Substitutions in an antibody Fv against cytochrome c2

The target was cytochrome c2, an electron carrier from Rubrivivax gelatinosus. Its site consisted mostly of loops, with a few helical residues, and mixed nonpolar side chains with positively charged ones.

Target sequence: ATPAELATKAGCAVCHQPTAKGLGPSYQEIAKKYKGQAGAPALMAERVRKGSVGIFGKLPMTPTPPARISDADLKLVIDWILKTP

Starting Fv, heavy chain (HC) and light chain (LC): VH: QVQLVQSGAEVKKPGSSVKVSCKASGGNFFFLATHWVRQAPGQGLEWMGGISLYYGTTDYNQRFKGRVTITADESTSTAYMELSSLRSEDTAVYYCARSITPSFEHAVLYYWGQGTLVTVSS VL: DIVMTQTPLSLSVTPGQPASISCRSSQSLLYKGKVNLLHWYLQKPGQSPQLLIYFVDDRESGVPDRFSGSGSGTDFTLKISRVEAEDVGVYYCMQALQLPPTFGQGTKLEIK

A model of the two together, with the target as the first chain:
């Protein structure tokens, strides 16, 4: 499955779109924030697993459990997001 | 657009049960948490409980301690709230609402059904 | 449970005049030092509640800019800069920090 399909299956697409802001930031906005940061993939994975608040806006991002996306597939999705022009 | 359509008004006798349905269209039924809120005549709003299919969890306001059961059927995109051992004080309008996240914690009740009047009288 | 106290419980306002509604919580609504989890709903006569303002000061789509919210911690305010006939109804604040989420008693706004 493509990274986009994995993200949709995990529920990411409900709040995140490739270039437009929805309930959460676009993938483009996320990529822009994290580009050039050492350790960004690991930090993003932690924030996806534990949830986050106040990084991009006020709506809390809720935890995404392993049952919804495996660690390996999450890595594929995160790497794909970070490549968003 | 998310739309929530609830079952019709009911008249019940004390001691019986009522089950109110809430059919959702639009949005991601599996992902978005469903809540139940009631409003007695002339009174404010009271949260009854919620269900998250995404997390596989339910939670209930302890005020209803054991009398409320919330379920959902993904295949029909319908959530249900059943209130048992009805009393006259349970006469109220019962609303379903949906959050914009999969958790019923820290929720914004963004979408609301039209409400279902349940009247409990002898 | 977090207790939410609204004042006043009733307002009668001449059209074009401002209105202000206070909402106080029994404990801080600041989540993880970053976001206050306080929302405002409007229930117009004969209708379901509808989201008006979320996260203290973010207006929902379609809500006129004459509505504004402010506050932090335990004290929050909803203001209407110029009340119009369509603004009648009952306004509720709600905390979403802890389960169960709880509502204020409601503030009924009427036109004088």
């Amino acid at each position: 499955a493509t990274p986009a399909e994995l993200a949709t299956k995990a529920g990411c697409a409900v709040c995140h779109q490739p270039t437009a802001k929805g309930l959460g930031p676009s993938y483009q906005e996320i990529a822009k924030k994290y580009k050039g940061q050492a350790g960004a993939p690991a930090l993003m994975a932690e924030r996806v697993r534990k949830g986050s608040v106040g990084i991009f806006g006020k709506l809390p991002m809720t935890p995404t459990p392993p049952a919804r996306i495996s660690d390996a597939d999450l890595k594929l999705v995160i790497d794909w997001i970070l490549k968003t022009p | 657009q998310v739309q929530l359509v609830q079952s019709g008004a009911e008249v019940k006798k004390p001691g019986s049960s009522v089950k109110v349905s809430c059919k959702a269209s639009g949005g991601n039924f599996f992902f978005l948490a469903t809540h139940w809120v009631r409003q007695a005549p002339g009174q404010g709003l009271e949260w009854m409980g919620g269900i998250s299919l995404y997390y596989g969890t339910t939670d209930y306001n302890q005020r209803f301690k054991g009398r409320v059961t919330i379920t959902a059927d993904e295949s029909t995109s319908t959530a249900y709230m059943e209130l048992s051992s009805l009393r006259s004080e349970d006469t109220a309008v019962y609303y379903c609402a949906r959050s914009i996240t999969p958790s019923f914690e820290h929720a914004v009740l963004y979408y609301w059904g039209q409400g279902t009047l349940v009247t409990v009288s002898s | 449970d977090i207790v939410m106290t609204q004042t006043p419980l009733s307002l009668s306002v001449t059209p074009g005049q401002p209105a202000s509604i206070s909402c106080r919580s029994s404990q801080s609504l600041l989540y993880k030092g970053k976001v206050n989890l306080l929302h405002w709903y409007l229930q117009k006569p004969g209708q379901s509640p509808q989201l008006l303002i979320y996260f203290v000061d973010d207006r929902e789509s379609g809500v006129p800019d004459r509505f504004s919210g402010s506050g932090s911690g335990t004290d929050f305010t909803l203001k209407i800069s110029r009340v119009e006939a369509e603004d009648v109804g009952v306004y509720y604040c709600m905390q979403a920090l802890q389960l169960p989420p709880t509502f204020g008693q409601g503030t009924k706004l009427e036109i004088k």

Numbering ran sequentially along each chain and followed no antibody scheme. All structures and effects on binding were a prediction model's estimates, plausible perhaps, but never measured.

In the starting model, the first HC loop lay against target Gly11, Val14 and Arg68. The second met target Ala10, Thr62, Pro63, Pro65 and Arg68, and the third reached target Leu23, Leu59 and Thr62. The LC covered target Val53 and Lys58 through Pro60. Each mutant was made from, and compared with, the best design so far, called the current lead.

1. HC asparagine 28 to serine, glycine 56 to aspartate, threonine 57 to isoleucine and isoleucine 100 to threonine together ranked slightly lower than the start. HC Ser28 only grazed target Val14, while positions 56 and 57 had no stable contact. HC Thr100 still met target Leu23 and Leu59, though a polar group may suit these leucines less well. Packing also shifted elsewhere, and no single cause could be assigned.

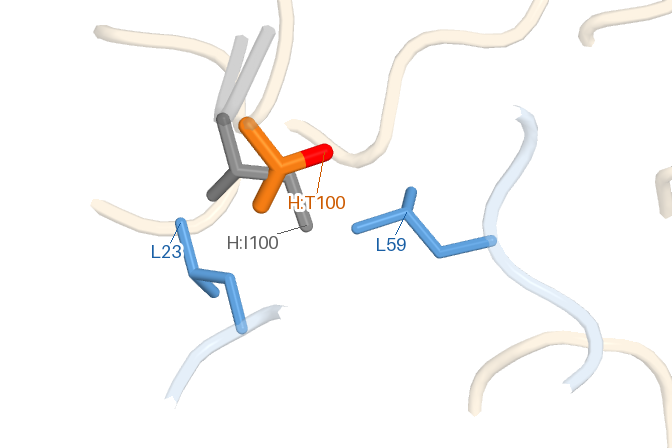
HC isoleucine 100 to threonine, with the old side chain in gray, the new one in orange and target Leu23 and Leu59 in blue. Dashes in these pictures mark polar contacts in a single prediction; only those that persist from model to model count as bonds in the text.

2. HC glutamate 105 to arginine was predicted to be tolerated, ranking about the same. Neither side chain engaged the target steadily, which probably explained why a charge reversal mattered so little. The starting design remained the current lead.

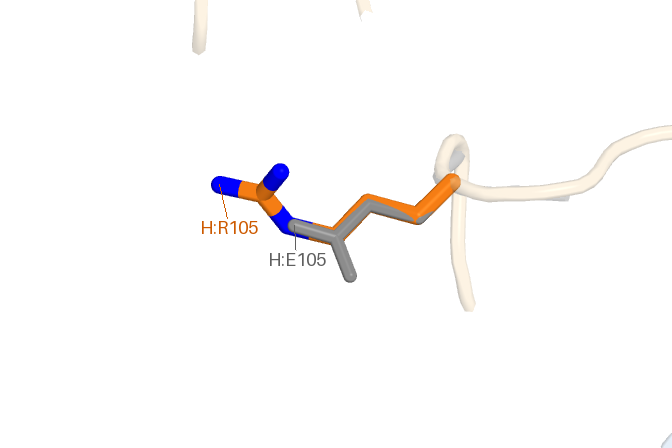
HC glutamate 105 to arginine, with no target residue near enough to draw.

3. HC leucine 32 to phenylalanine with LC glutamate 60 to alanine was predicted to improve binding, and this mutant became the current lead. The leucine had hardly reached target Val14, whereas the larger ring rested on both Val14 and Leu23. Neighbouring HC Phe31 gained target Cys15, although some packing on target Lys58 and Leu59 lapsed. LC position 60 had no steady partner, so better filling of the nonpolar patch seemed the likelier explanation, but the two substitutions were not separated here.

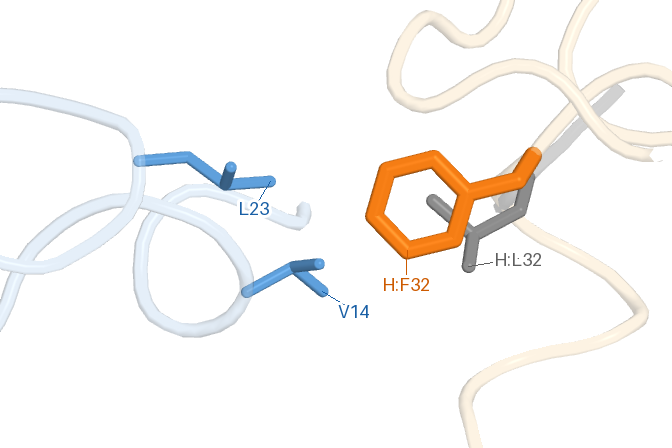
HC leucine 32 to phenylalanine beside target Val14 and Leu23.

4. HC phenylalanine 31 to serine with LC valine 35 to arginine ranked far lower, and the Fv could no longer be placed reliably. The phenylalanine had covered target Gly11, Val14 and Cys15, and the valine had touched target Val53 and Lys58. Losing the ring or bringing a positive charge near that lysine could each have been responsible.

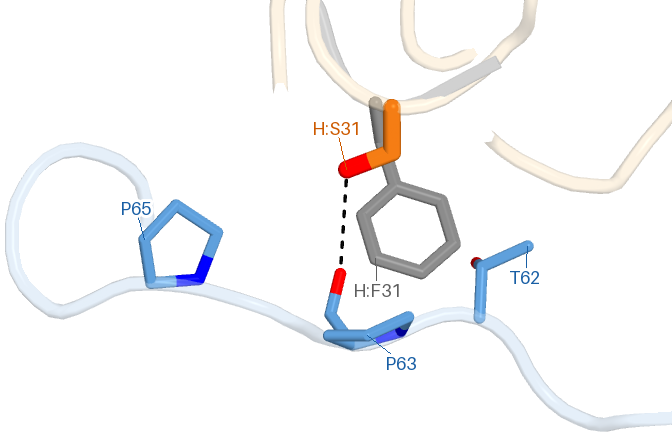
HC phenylalanine 31 to serine, with the old binder laid onto the new pose and target Thr62, Pro63 and Pro65 drawn.

5. LC phenylalanine 55 to tryptophan and aspartate 57 to lysine were predicted to be severely damaging as a pair. The phenylalanine had lain along target Lys58, Leu59 and Pro60, and the aspartate had formed a salt bridge with Lys58. Charge repulsion and crowding by the larger ring were both plausible, but the modelled complex was too uncertain to show new contacts.

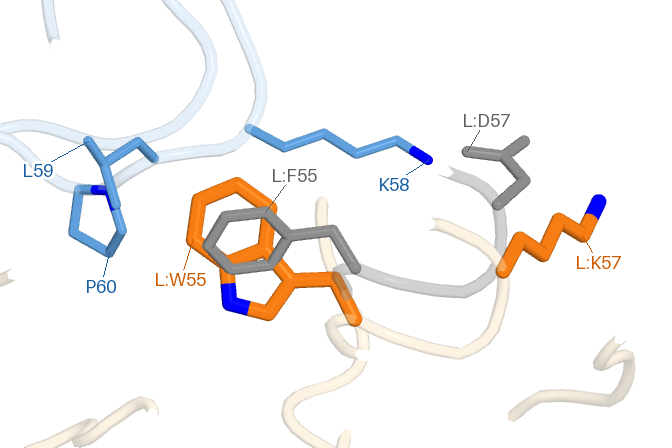
LC phenylalanine 55 to tryptophan and aspartate 57 to lysine, with target Lys58, Leu59 and Pro60.

6. A mutant combining HC isoleucine 100 to tyrosine and proline 102 to threonine with LC lysine 32 to phenylalanine and phenylalanine 55 to tyrosine ranked far lower. All four original residues had touched the target, across Leu23, Val53, Lys58 through Pro60 and Thr62. No dependable arrangement emerged, leaving the cause unresolved.

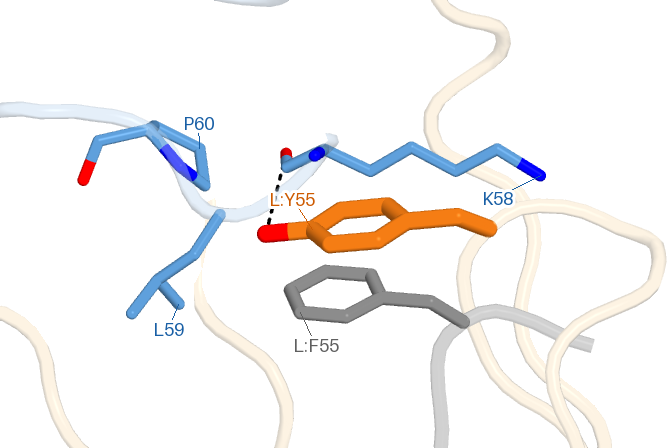
LC phenylalanine 55 to tyrosine, with target Lys58, Leu59 and Pro60.

7. LC phenylalanine 55 to aspartate was predicted to impair binding. The backbone hydrogen bond and packing with target Lys58 survived, but contact with Leu59 and Pro60 disappeared. A short, charged side chain apparently could not replace the ring on these nonpolar residues, even with an oppositely charged lysine beside it.

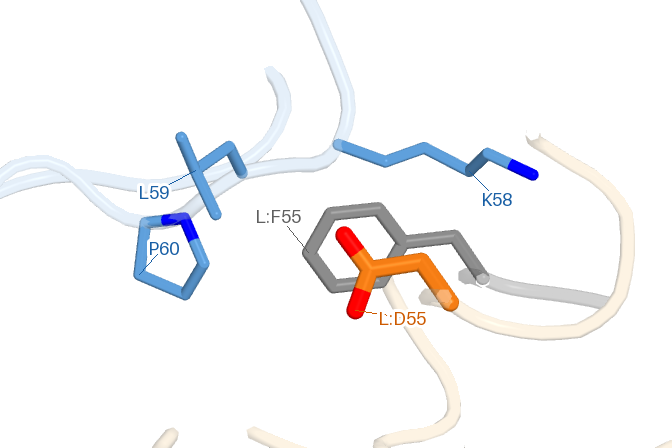
LC phenylalanine 55 to aspartate, with target Lys58, Leu59 and Pro60.

8. HC asparagine 28 to alanine, phenylalanine 32 to leucine and valine 108 to leucine, together with LC asparagine 36 to tyrosine, ranked lower. The restored HC Leu32 lost target Leu23 and only brushed Val14, and HC Phe31 let go of target Cys15. The other substituted positions had little or no contact before or after, which made the missing ring the main suspect.

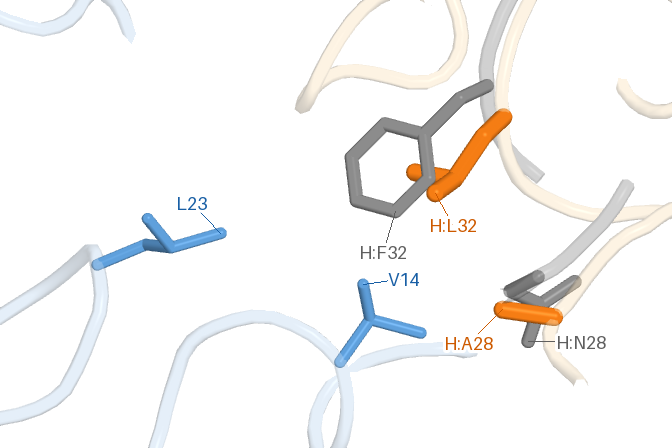
HC phenylalanine 32 to leucine and asparagine 28 to alanine, with target Val14 and Leu23.

9. Pairing HC leucine 53 to alanine with HC proline 102 to serine was predicted to be damaging. Position 53 stayed at the fringe of target Arg68. The serine hydrogen-bonded to target Thr62, where the proline had packed. That bond may not have repaid the loss of proline's rigidity and nonpolar surface, although the alanine could also have contributed.

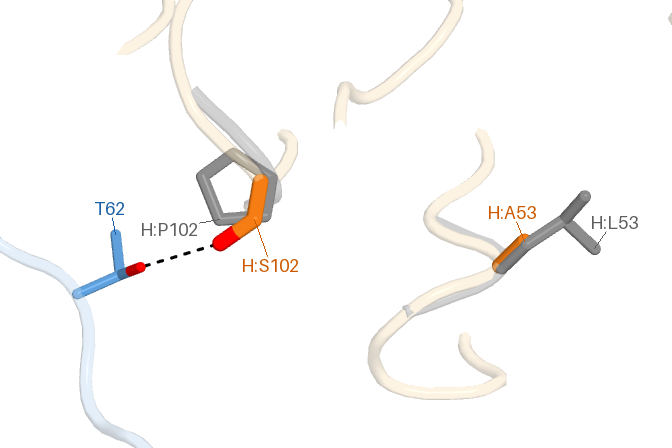
HC proline 102 to serine and leucine 53 to alanine, with target Thr62.

10. LC leucine 37 to methionine was predicted to be advantageous and was carried forward. The leucine had made no lasting contact, but the methionine reached target Pro60, and HC Thr101 regained target Leu59. The longer, unbranched side chain probably spanned a gap that leucine could not.

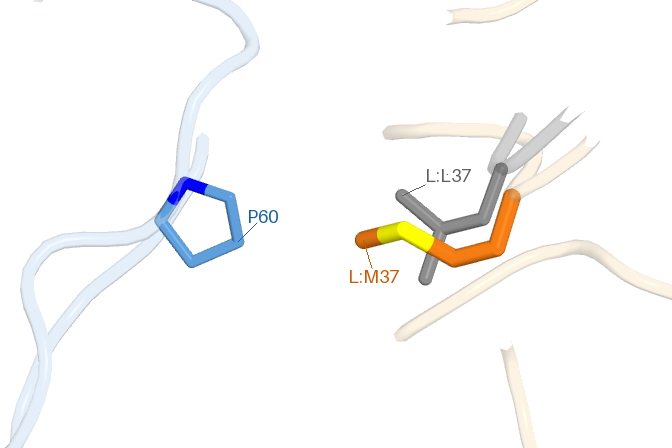
LC leucine 37 to methionine beside target Pro60.

11. On its own, HC phenylalanine 32 to leucine ranked lower. Packing against target Val14 and Leu23 again dwindled to a marginal touch on Val14, and new contacts from HC Phe31 and Ser103 did not compensate. This reversion isolated the ring's contribution, supporting the reading of mutants 3 and 8.

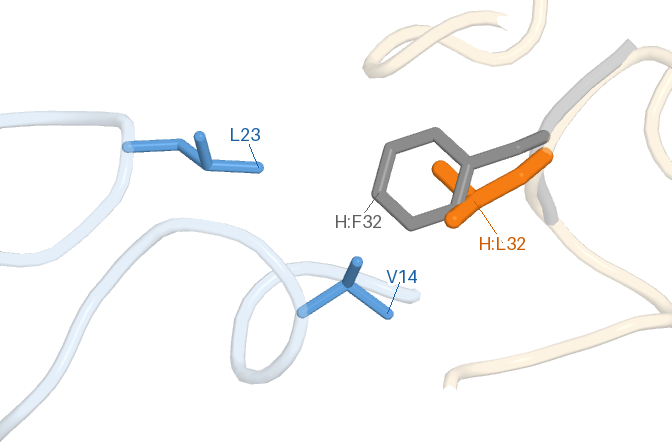
HC phenylalanine 32 to leucine, with target Val14 and Leu23.

12. HC isoleucine 100 to leucine ranked slightly higher and entered the current lead. Both isomers sat against target Leu23 and Leu59, so the contacts did not explain the small gain. Moving the branch point may have eased the fit.

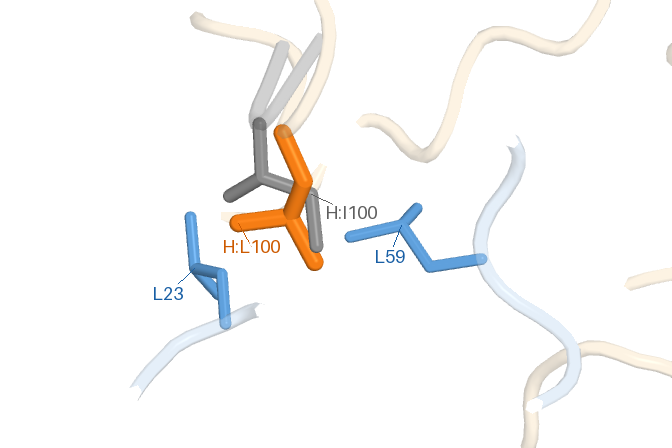
HC isoleucine 100 to leucine beside target Leu23 and Leu59.

13. HC leucine 100 to isoleucine and proline 102 to tyrosine, with LC lysine 34 to valine and phenylalanine 55 to tyrosine, were predicted to impair binding greatly. HC Tyr102 left target Thr62 for Val14, Cys15 and a hydrogen bond to the Gly11 backbone. LC Val34 still touched target Val53 but lost the lysine's hydrogen bond to that backbone and its contact with Gly54. HC Ile100 and LC Tyr55 kept their predecessors' partners. HC Thr101 and His106 lost theirs, suggesting a disturbed third HC loop, though no substitution could be blamed alone.

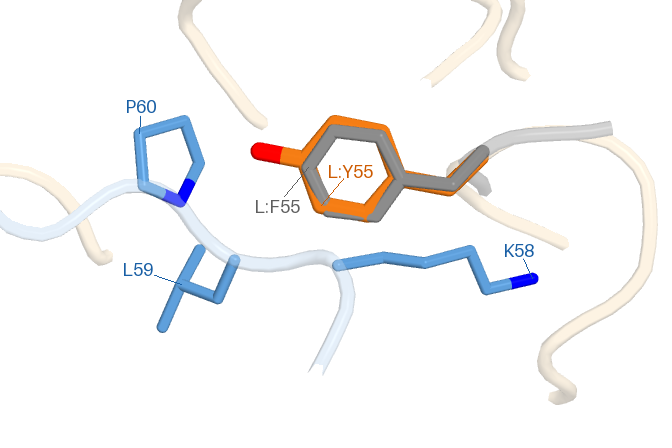
LC phenylalanine 55 to tyrosine beside target Lys58, Leu59 and Pro60.

14. LC proline 101 to leucine was predicted to be slightly damaging. Neither residue held a steady contact with the target, but HC Thr101 slipped off target Leu59. Any effect was presumably indirect, perhaps through loop shape.

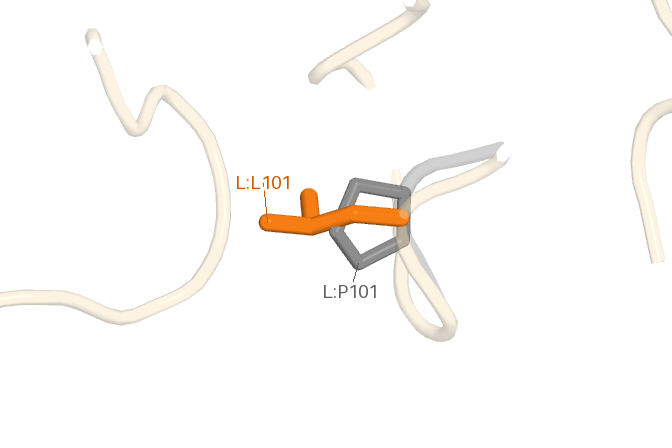
LC proline 101 to leucine, with no target residue within drawing range.

15. With HC phenylalanine 30 to arginine and valine 108 to leucine, the design ranked lower. The ring had lain against target Arg68, and its replacement put a second positive charge there. Position 108 still only skimmed target Leu59, while other HC contacts with target Leu59, Pro60 and Pro65 were lost. Repulsion was a reasonable explanation, but the arginine was not tested alone.

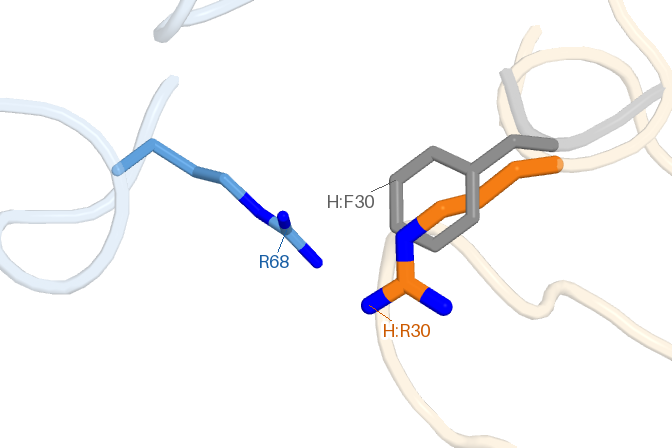
HC phenylalanine 30 to arginine beside target Arg68.

16. LC methionine 37 to valine was predicted to impair binding. Contact with target Pro60 vanished, as did that between HC Thr101 and target Leu59. Since valine and leucine both fell short, this position seemed to need reach as well as nonpolar character.

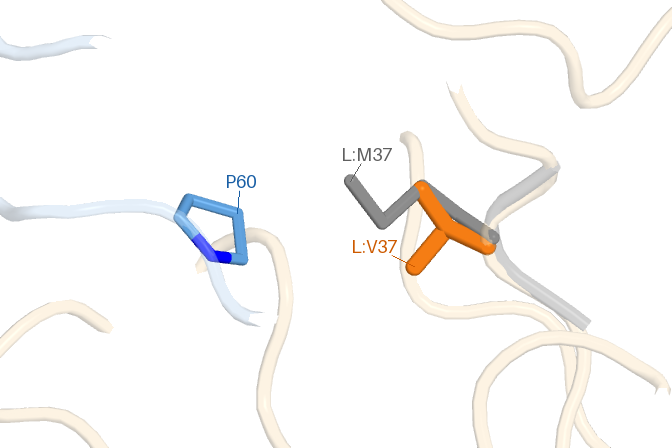
LC methionine 37 to valine, with target Pro60.

17. HC threonine 57 to alanine, serine 99 to glycine and glutamate 105 to arginine, plus LC asparagine 36 to tyrosine, ranked higher, and all four joined the current lead. None of these positions touched the target consistently before or after. Elsewhere, HC Thr101 gained target Thr62 and HC His106 lost target Pro60. These shifts did not clearly explain the gain, which could be credited only to the set.

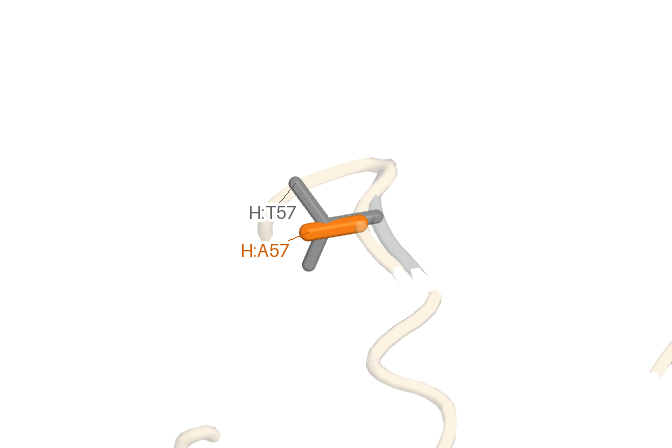
HC threonine 57 to alanine, with no target residue close enough to show.

18. HC tyrosine 55 to aspartate was predicted to be highly damaging. The tyrosine had hydrogen-bonded to target Thr62 and the Pro63 backbone while resting against Pro63 and Pro65. The aspartate scarcely reached Pro63, probably lacking both the length for those bonds and a flat face for the prolines.

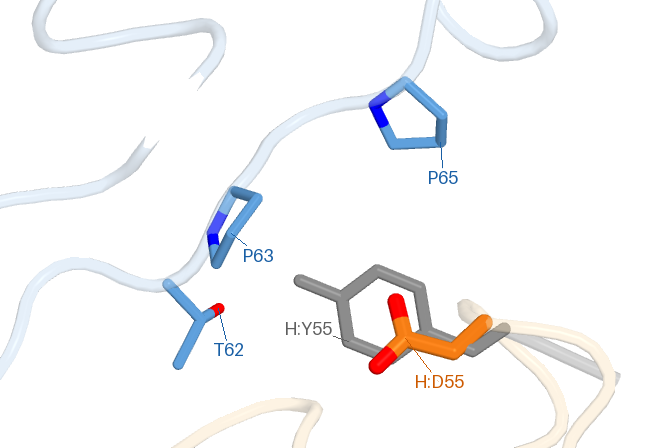
HC tyrosine 55 to aspartate, with target Thr62, Pro63 and Pro65.

19. HC tyrosine 54 to lysine ranked far lower. Only the backbone hydrogen bond to target Arg68 remained; the bond to the target Ala10 backbone and the packing on Pro65 and Arg68 were gone. A flexible, positive side chain was presumably a poor substitute for a ring beside an arginine.

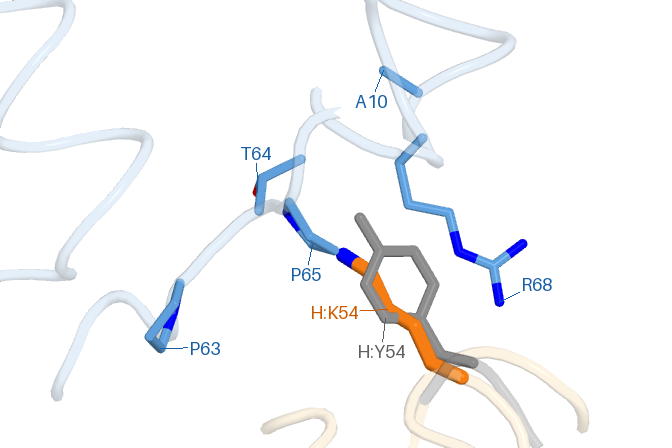
HC tyrosine 54 to lysine, with target Ala10, Pro63, Thr64, Pro65 and Arg68.

Mutant 17 was the best design overall, ranking far higher than the start with a confidently predicted interface. It carried HC Phe32, Ala57, Gly99, Leu100 and Arg105, and LC Tyr36, Met37 and Ala60.

Final sequence: VH: QVQLVQSGAEVKKPGSSVKVSCKASGGNFFFFATHWVRQAPGQGLEWMGGISLYYGATDYNQRFKGRVTITADESTSTAYMELSSLRSEDTAVYYCARGLTPSFRHAVLYYWGQGTLVTVSS VL: DIVMTQTPLSLSVTPGQPASISCRSSQSLLYKGKVYMLHWYLQKPGQSPQLLIYFVDDRASGVPDRFSGSGSGTDFTLKISRVEAEDVGVYYCMQALQLPPTFGQGTKLEIK

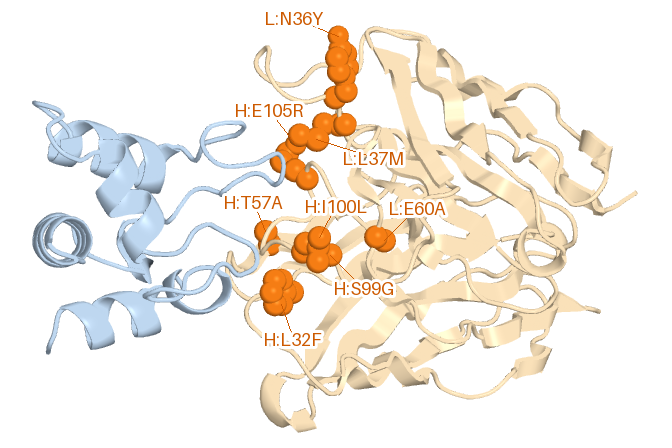
The whole final complex, with the target in pale blue, the binder in pale orange and side chains that differ from the start as orange spheres.

The predictions favored aromatic rings over the target's nonpolar residues. Single substitutions supported HC Phe32 on target Val14 and Leu23, LC Phe55 along target Lys58 through Pro60, and above all HC Tyr54 and Tyr55, which combined hydrogen bonds with packing around target Pro63, Pro65 and Arg68. They also favored a long nonpolar side chain at LC position 37 to reach target Pro60 and, slightly, leucine over isoleucine at HC position 100. Evidence for keeping HC Phe30, Phe31 and Pro102, LC Val35, and the LC Asp57 salt bridge to target Lys58 came only from combined mutants and was less certain.

The predictions disfavored replacing interface rings with small or charged residues and shortening side chains that had to span a gap. Mutants that added positive charge near target Lys58 or Arg68 also ranked lower, as did those that gained a hydrogen bond while giving up established packing.